Designing a nanobody against a phage helix-turn-helix protein

A helical surface that mixes charged and greasy side chains poses a chemical problem: a binder must cover the nonpolar patches without stranding charges away from water. The target here is a helix-turn-helix domain protein from an uncultured Caudovirales phage. Every structure and outcome below is a model's prediction, not an experimental result.

Target: MGKLLKQIEATPVNGGGLKSTVDLAIQSMQGEDREDLVCALRNPTISASVISQVLKENDCNISRTAILRWRNREGI

Starting nanobody: QVQLQESGGGLVQAGGSLRLSCAASGSISHYAFETWYRQAPGKQREWVATMYTEAVITYASSVEGRFTLSRDNAKNTVYLQMNSLKPEDTAVYYCNLRQGSESYWGQGTQVTVSS

Co-folded model of the target and the binder:
């Protein structure tokens, strides 16, 4: 627990807004893939579980819970 | 359907600043992300900047460090702050909001930078 919490607390949150693991995933993508991911994330009819599963199948490990938390921050 | 109106353009001397606004007729905090483009006479439309999230904003290399995107959800408005303007920045500036497959465009606002 202590090591994980310290790693979480050390994760950068600067730069004009807080960056979650979802924001970092968006930032790591380019072009059409980035736009498609953002459109899916912002569409409340697309389940966070489906998005998480598709991202995992593409070597991007973002949890359903991280997506739900991100949506809450963005007012989705 | 969302309607967009750009404003804040005008004539400014090189080195000056302008703030463009893109006001939406409906909420922009839901289901949309915003992009600015510009088009100079006789040239192709050029991408300027995109706000994907409040924390993920990208800029064309020609404007990075000089232009800043921000939003005010209470006013349904996105802003493009343009500093250190150059004559090369002269163009009509367009805002675009994208929600899924839907895309909404404003009418554009003229920015003219004199040397």
């Amino acid at each position: 627990m202590g090591k994980l919490l310290k790693q979480i607390e050390a994760t950068p949150v600067n730069g004009g807004g807080l960056k979650s693991t979802v924001d970092l995933a968006i930032q790591s993508m380019q072009g059409e893939d980035r736009e498609d991911l953002v459109c899916a994330l912002r569409n409340p009819t697309i389940s966070a579980s489906v998005i998480s599963q598709v991202l995992k199948e593409n070597d991007c490990n973002i949890s359903r819970t991280a997506i739900l938390r991100w949506r809450n921050r963005e007012g989705i | 359907q969302v309607q967009l109106q750009e404003s804040g353009g005008g004539l400014v001397q090189a080195g000056g600043s302008l703030r463009l606004s893109c006001a939406a007729s409906g909420s922009i905090s839901h289901y949309a992300f915003e992009t600015w483009y510009r088009q100079a006479p006789g040239k192709q439309r050029e991408w300027v900047a995109t706000m994907y999230t409040e924390a993920v904003i990208t800029y064309a290399s020609s404007v990075e460090g000089r232009f800043t995107l921000s939003r005010d959800n209470a006013k349904n408005t996105v802003y493009l702050q343009m500093n250190s303007l150059k004559p090369e920045d002269t163009a009509v500036y367009y805002c675009n909001l994208r929600q899924g497959s839907e895309s909404y465009w404003g009418q554009g606002t003229q920015v003219t930078v004199s040397s």

Numbering is sequential along each chain, rather than by an antibody scheme. Residues belong to the binder unless marked as the target's. Each mutant is built on and compared with the baseline, the best design so far. The first baseline is the starting nanobody, which has no reliable pose.

1. Problem: A32W/E54K/V56S alters CDR1 and CDR2, with no known contacts to lose. Is it estimated to strengthen, weaken or preserve binding? Solution: It weakens binding, by this estimate. The pose remains uncertain, so contacts offer no explanation.

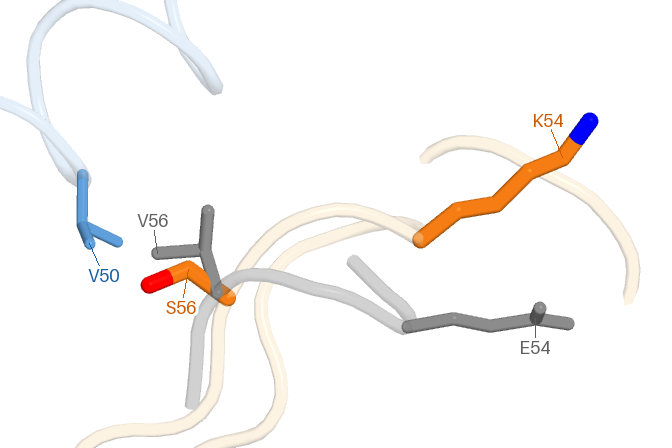
Overlay of V56S/E54K near target V50, with old side chains gray, new ones orange and target residues blue. In every panel, a dashed line is a polar contact in that particular model; the text goes by what most predictions agree on, which may be fewer bonds.

2. Problem: F33W/V56W/G100V enlarges a residue in each CDR, none with established contacts. Is predicted binding up, down or flat? Solution: Down. The extra nonpolar bulk yields no dependable pose to interpret.

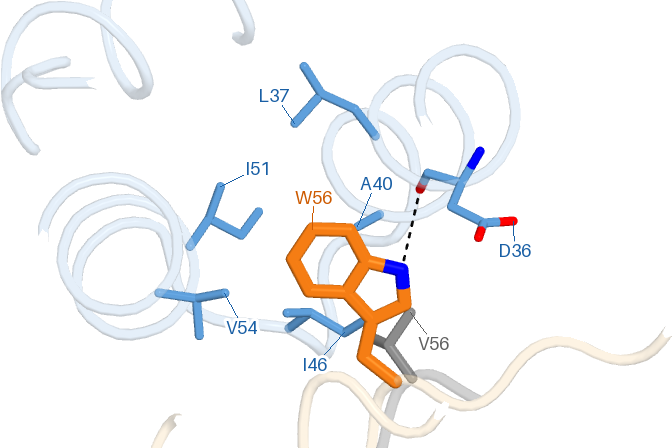
Overlay of V56W near target L37, I46 and I51.

3. Problem: T53H/R98T changes CDR2 and CDR3, again without known partners. Does it bring stronger predicted binding? Solution: No, predicted binding weakens. The placement is still unresolved, and the starting design stays.

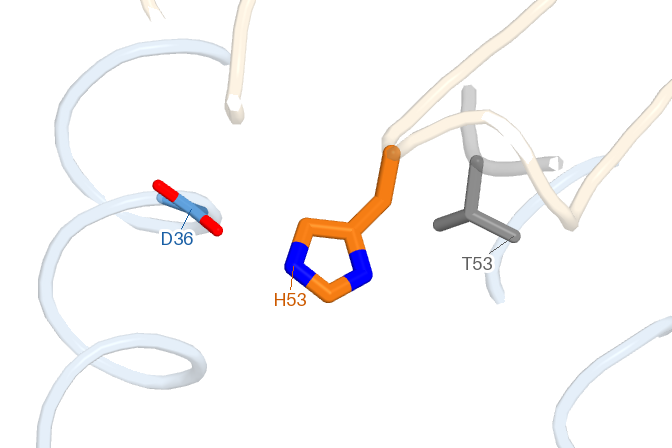
Overlay of T53H near target D36.

4. Problem: Y52F/T53S trims a hydroxyl and a methyl from CDR2 residues with no established contacts. Would the model call this a step backward? Solution: No, a large step forward, and the new baseline. A confident pose appears: F52 rests against target I26, R34 and V38, while S53 hydrogen-bonds to target D23 and lies against target W70. Plausibly the ring suits this largely nonpolar patch better without its hydroxyl, and serine fits a tight polar spot, but the edits are not tested separately.

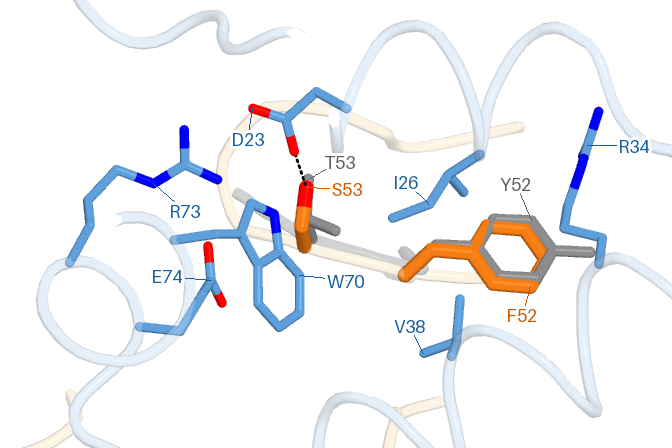
Y52F/T53S among target D23, I26, R34, V38 and W70.

5. Problem: In E34P/T58E, the old E34 has no lasting target contact and T58 grazes target R34. Is binding estimated to strengthen, weaken or hold? Solution: It strengthens, by this estimate, and both edits carry forward. E58 forms a salt bridge with target R34, while E54 and framework N73 gain contacts with target E74. The charge pair is the likeliest cause, though P34, still without steady contact, could help indirectly.

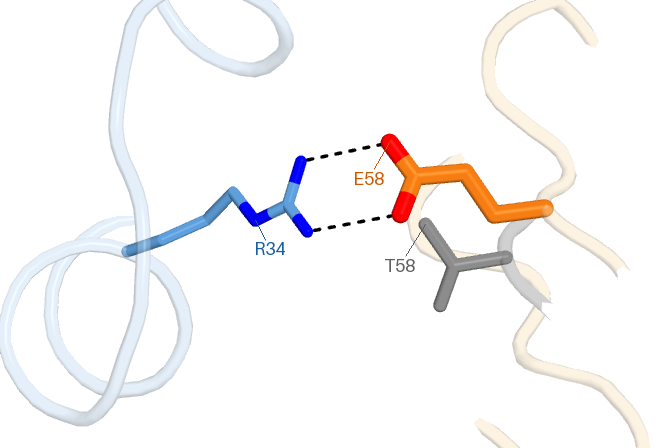
T58E beside target R34.

6. Problem: S29A/A32G changes CDR1, where S29 has no steady partner and A32 only brushes target R42. Up, down or flat in the prediction? Solution: About flat, so the baseline stays. G32 gains a backbone hydrogen bond to target R42, while Y31 trades its own for packing against that residue. The changes may simply cancel.

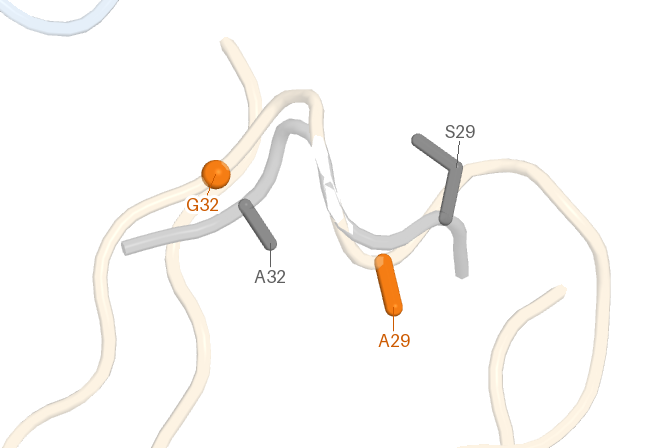
A32G/S29A, with no target residue close enough to draw.

7. Problem: Consider F33M/S53T/V56I. F33 lies against target E35, V38 and C39; S53 hydrogen-bonds to target D23 and R73 and touches target W70; V56 meets target D23 and Q27. Is stronger binding predicted? Solution: No, predicted binding weakens greatly. M33 keeps only target E35, and T53 loses the bond to target R73. T53 and I56 now touch target I26, which F52 no longer does. Lost aromatic packing and crowding by added methyl groups may both contribute.

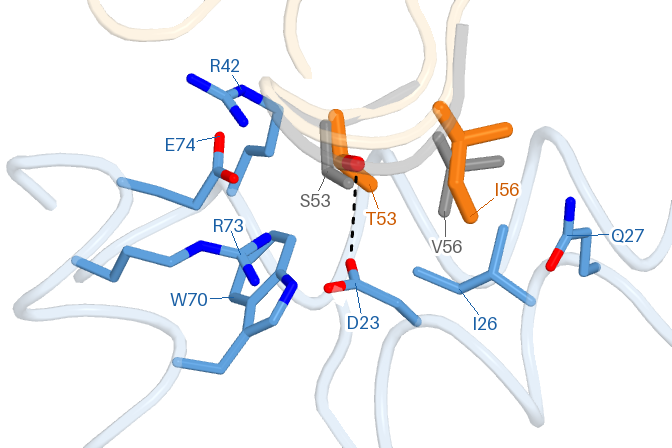
S53T/V56I near target D23, I26, Q27 and W70.

8. Problem: Take H30D/Y31M/V56P. The backbones of H30 and Y31 bond to target R42. H30 also bonds to the target G75 backbone, Y31 covers target P44 and I76, and V56 meets target D23 and Q27. Is this a predicted step backward? Solution: Yes, a large one, and no reliable pose survives. Altered CDR1 contacts or a proline-distorted CDR2 could be responsible.

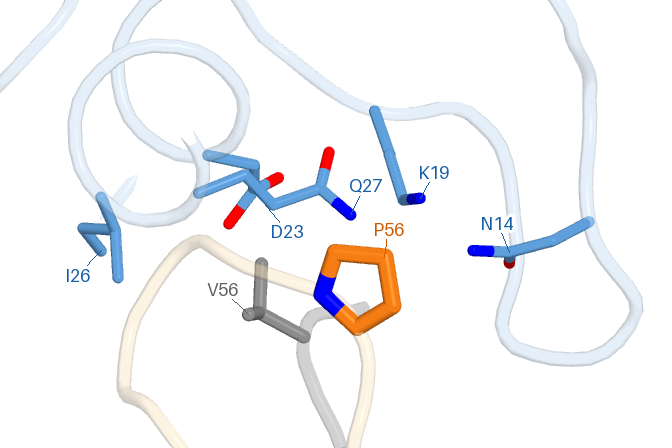
Overlay of V56P near target D23, I26 and Q27.

9. Problem: H30M/S53K replaces the histidine bonded to target R42 and G75 and the serine held by target D23, R73 and W70. Does estimated binding strengthen, weaken or hold? Solution: It weakens sharply, by this estimate, and the pose becomes uncertain. Lysine could in principle pair with target D23 but is probably too long here; methionine also lacks histidine's hydrogen-bonding ring.

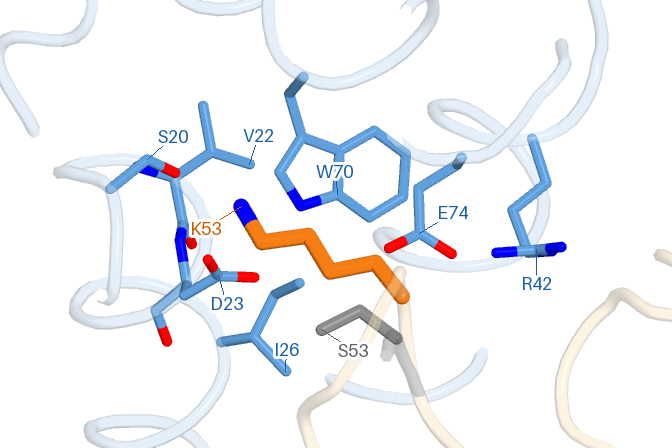
Overlay of S53K near target D23, R42 and W70.

10. Problem: S53H/A55N changes that same serine and an alanine touching target K19 and D23. Is modelled binding up, down or flat? Solution: Far down, with no trustworthy pose. Both replacements can hydrogen-bond but are larger, which suggests that polarity cannot make up for a poor fit.

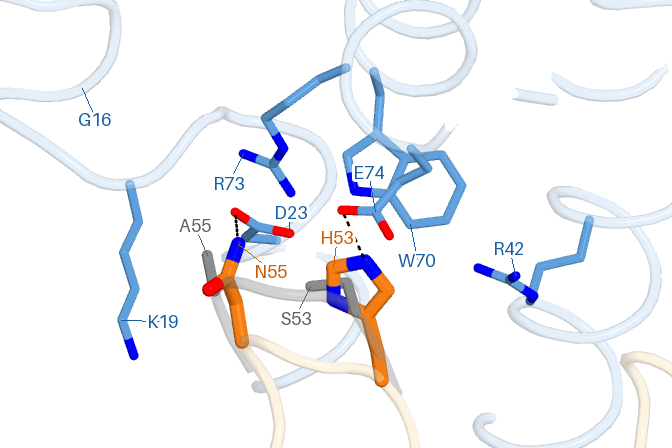
S53H/A55N near target K19, D23 and W70.

11. Problem: S53N/V56P/R98I revisits the CDR2 contacts around target D23. It also replaces R98, which salt-bridges target E35 and D36 and touches target C39. Is stronger binding expected? Solution: No, predicted binding is much weaker and the pose is lost. Isoleucine cannot pair with acids, but either CDR2 edit could also be responsible.

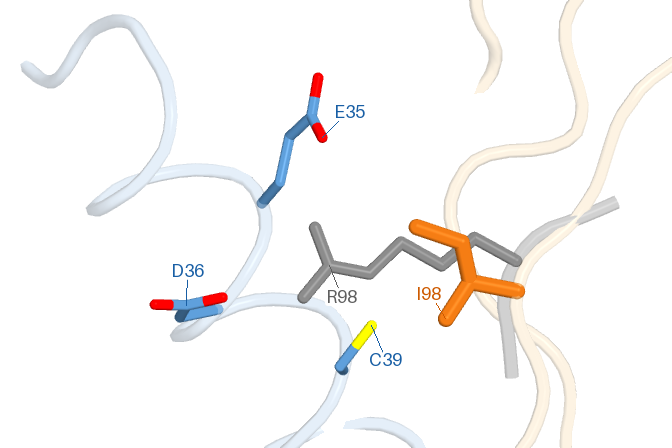
Overlay of R98I near target E35, D36 and C39.

12. Problem: F52K/R98Y replaces the ring on target I26, R34 and V38 and the arginine paired with target E35 and D36. Would the model see a step backward? Solution: Yes, predicted binding worsens greatly, leaving no dependable pose. The mutant probably mismatches both sites, offering charge to a greasy patch and a neutral ring to the acids.

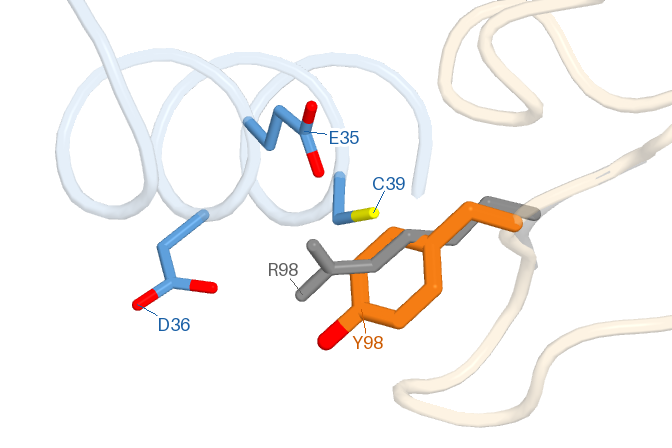
Overlay of R98Y near target E35, D36 and C39.

13. Problem: In Y31E/A32G/F52W, the old Y31 contacts target R42, P44 and I76, A32 skims target R42, and F52 covers target I26, R34 and V38. Does estimated binding strengthen, weaken or hold? Solution: It strengthens, by this estimate, and all three edits enter the baseline. W52 keeps the old contacts and adds target E35, while its backbone and that of G32 bond to target R42. E31 retains only target P44. The broader ring is a plausible cause, especially as A32G brought no net gain alongside S29A, but no edit is isolated.

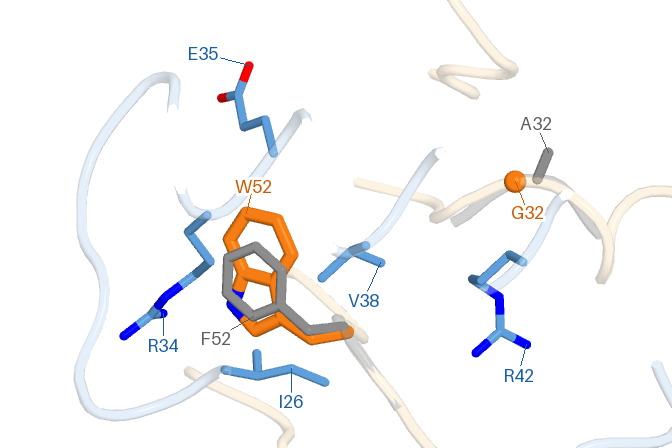
F52W/A32G near target I26, R34, E35, V38 and R42.

14. Problem: H30Y/R98P replaces the partner of target R42 and G75 and the partner of target E35, D36 and C39. Up, down or flat in the prediction? Solution: Far down. The pose shifts and neither new residue holds a steady contact. E31 leaves target P44, and W52 loses its bond to target R42. The old pair probably helps to position the whole binder.

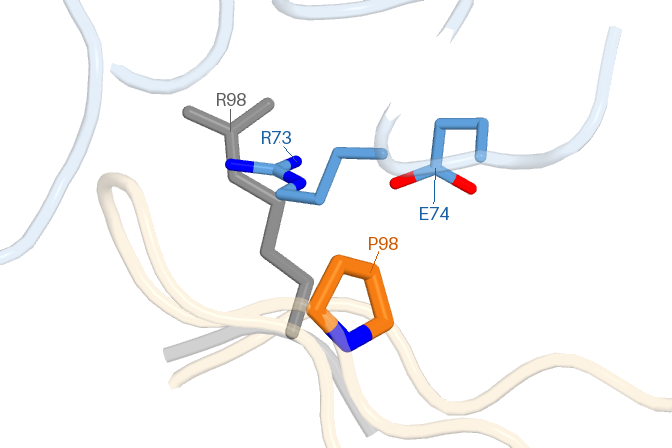
Overlay of R98P near target R73 and E74.

15. Problem: E31S/E58Y removes two acids, one resting on target P44 and one salt-bridged to target R34. Does it bring stronger predicted binding? Solution: No, predicted binding falls steeply and the pose becomes unreliable. Losing the salt bridge is a likely cause, consistent with mutant 5, although E31S may contribute.

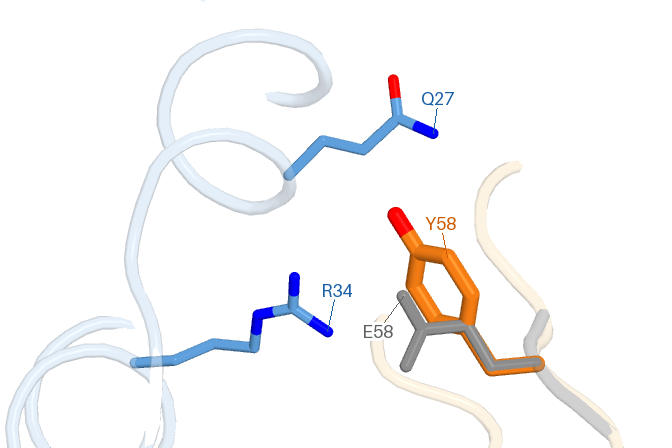
Overlay of E58Y near target Q27 and R34.

16. Problem: Consider E54T/A55L. E54 packs against target E74 and bonds to it through the backbone, despite their like charges; A55 touches target K19. Is this a predicted step backward? Solution: Yes, predicted binding worsens. T54 removes the like-charge pairing and adds a hydrogen bond to target E74, and L55 reaches target R73, yet W52 loses its bond to target R42. Leucine may displace the loop, but the contacts do not fully explain the result.

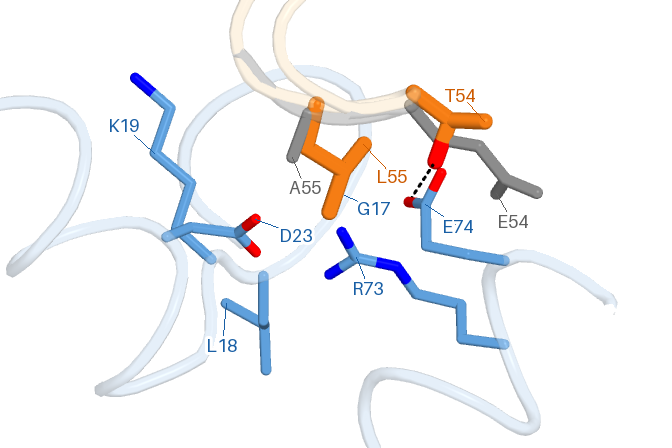
A55L/E54T near target K19, R73 and E74.

17. Problem: In G32Y/S53G/E54L, the old G32 backbone bonds to target R42, S53 engages target D23 and W70, and E54 adjoins target E74. Does estimated binding strengthen, weaken or hold? Solution: It weakens greatly, by this estimate. Y32 and L54 keep their backbone bonds and E31 gains target N43, but G53 loses the bond to target D23 and merely skims target W70 and E74. H30 loses target G75, W52 loses target R42, and A55 loses target K19. The missing serine hydroxyl may matter, as may the added bulk.

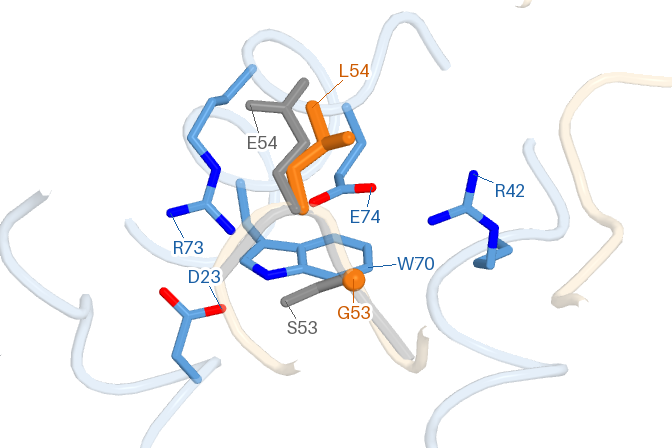
S53G/E54L near target D23, W70 and E74.

The best design is mutant 13, which carries Y31E/A32G/E34P/Y52W/T53S/T58E relative to the start. It has a confident modelled interface and far better predicted binding.

Final nanobody: QVQLQESGGGLVQAGGSLRLSCAASGSISHEGFPTWYRQAPGKQREWVATMWSEAVIEYASSVEGRFTLSRDNAKNTVYLQMNSLKPEDTAVYYCNLRQGSESYWGQGTQVTVSS

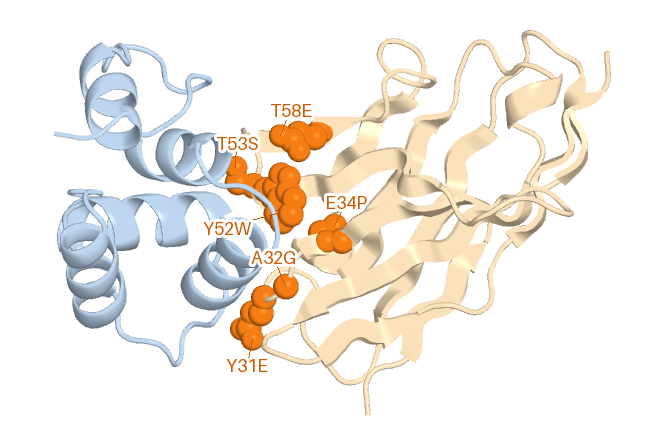
The final complex, with the target pale blue, the binder pale orange and side chains that differ from the start as orange spheres.

What does this target want? The predictions favor aromatic rings in the middle of the interface: tryptophan or phenylalanine at 52 over target I26, R34 and V38, and F33 over target E35, V38 and C39. Around them, they favor complementary charges, with E58 facing target R34 and R98 facing target E35 and D36. Position 53 appears to need a small hydrogen-bonding side chain, serine, for target D23, with compact A55 and V56 nearby. H30 reaches target G75, while the backbones at 30, 32 and 52 hold target R42.

The predictions discourage enlarging or deleting the side chain at 53, putting charge at 52 or proline at 56, replacing H30, and neutralizing 58 or 98. Both mutants that remove the like charge at 54 also fare worse. Because every mutant combines edits, these single-position preferences remain inferences.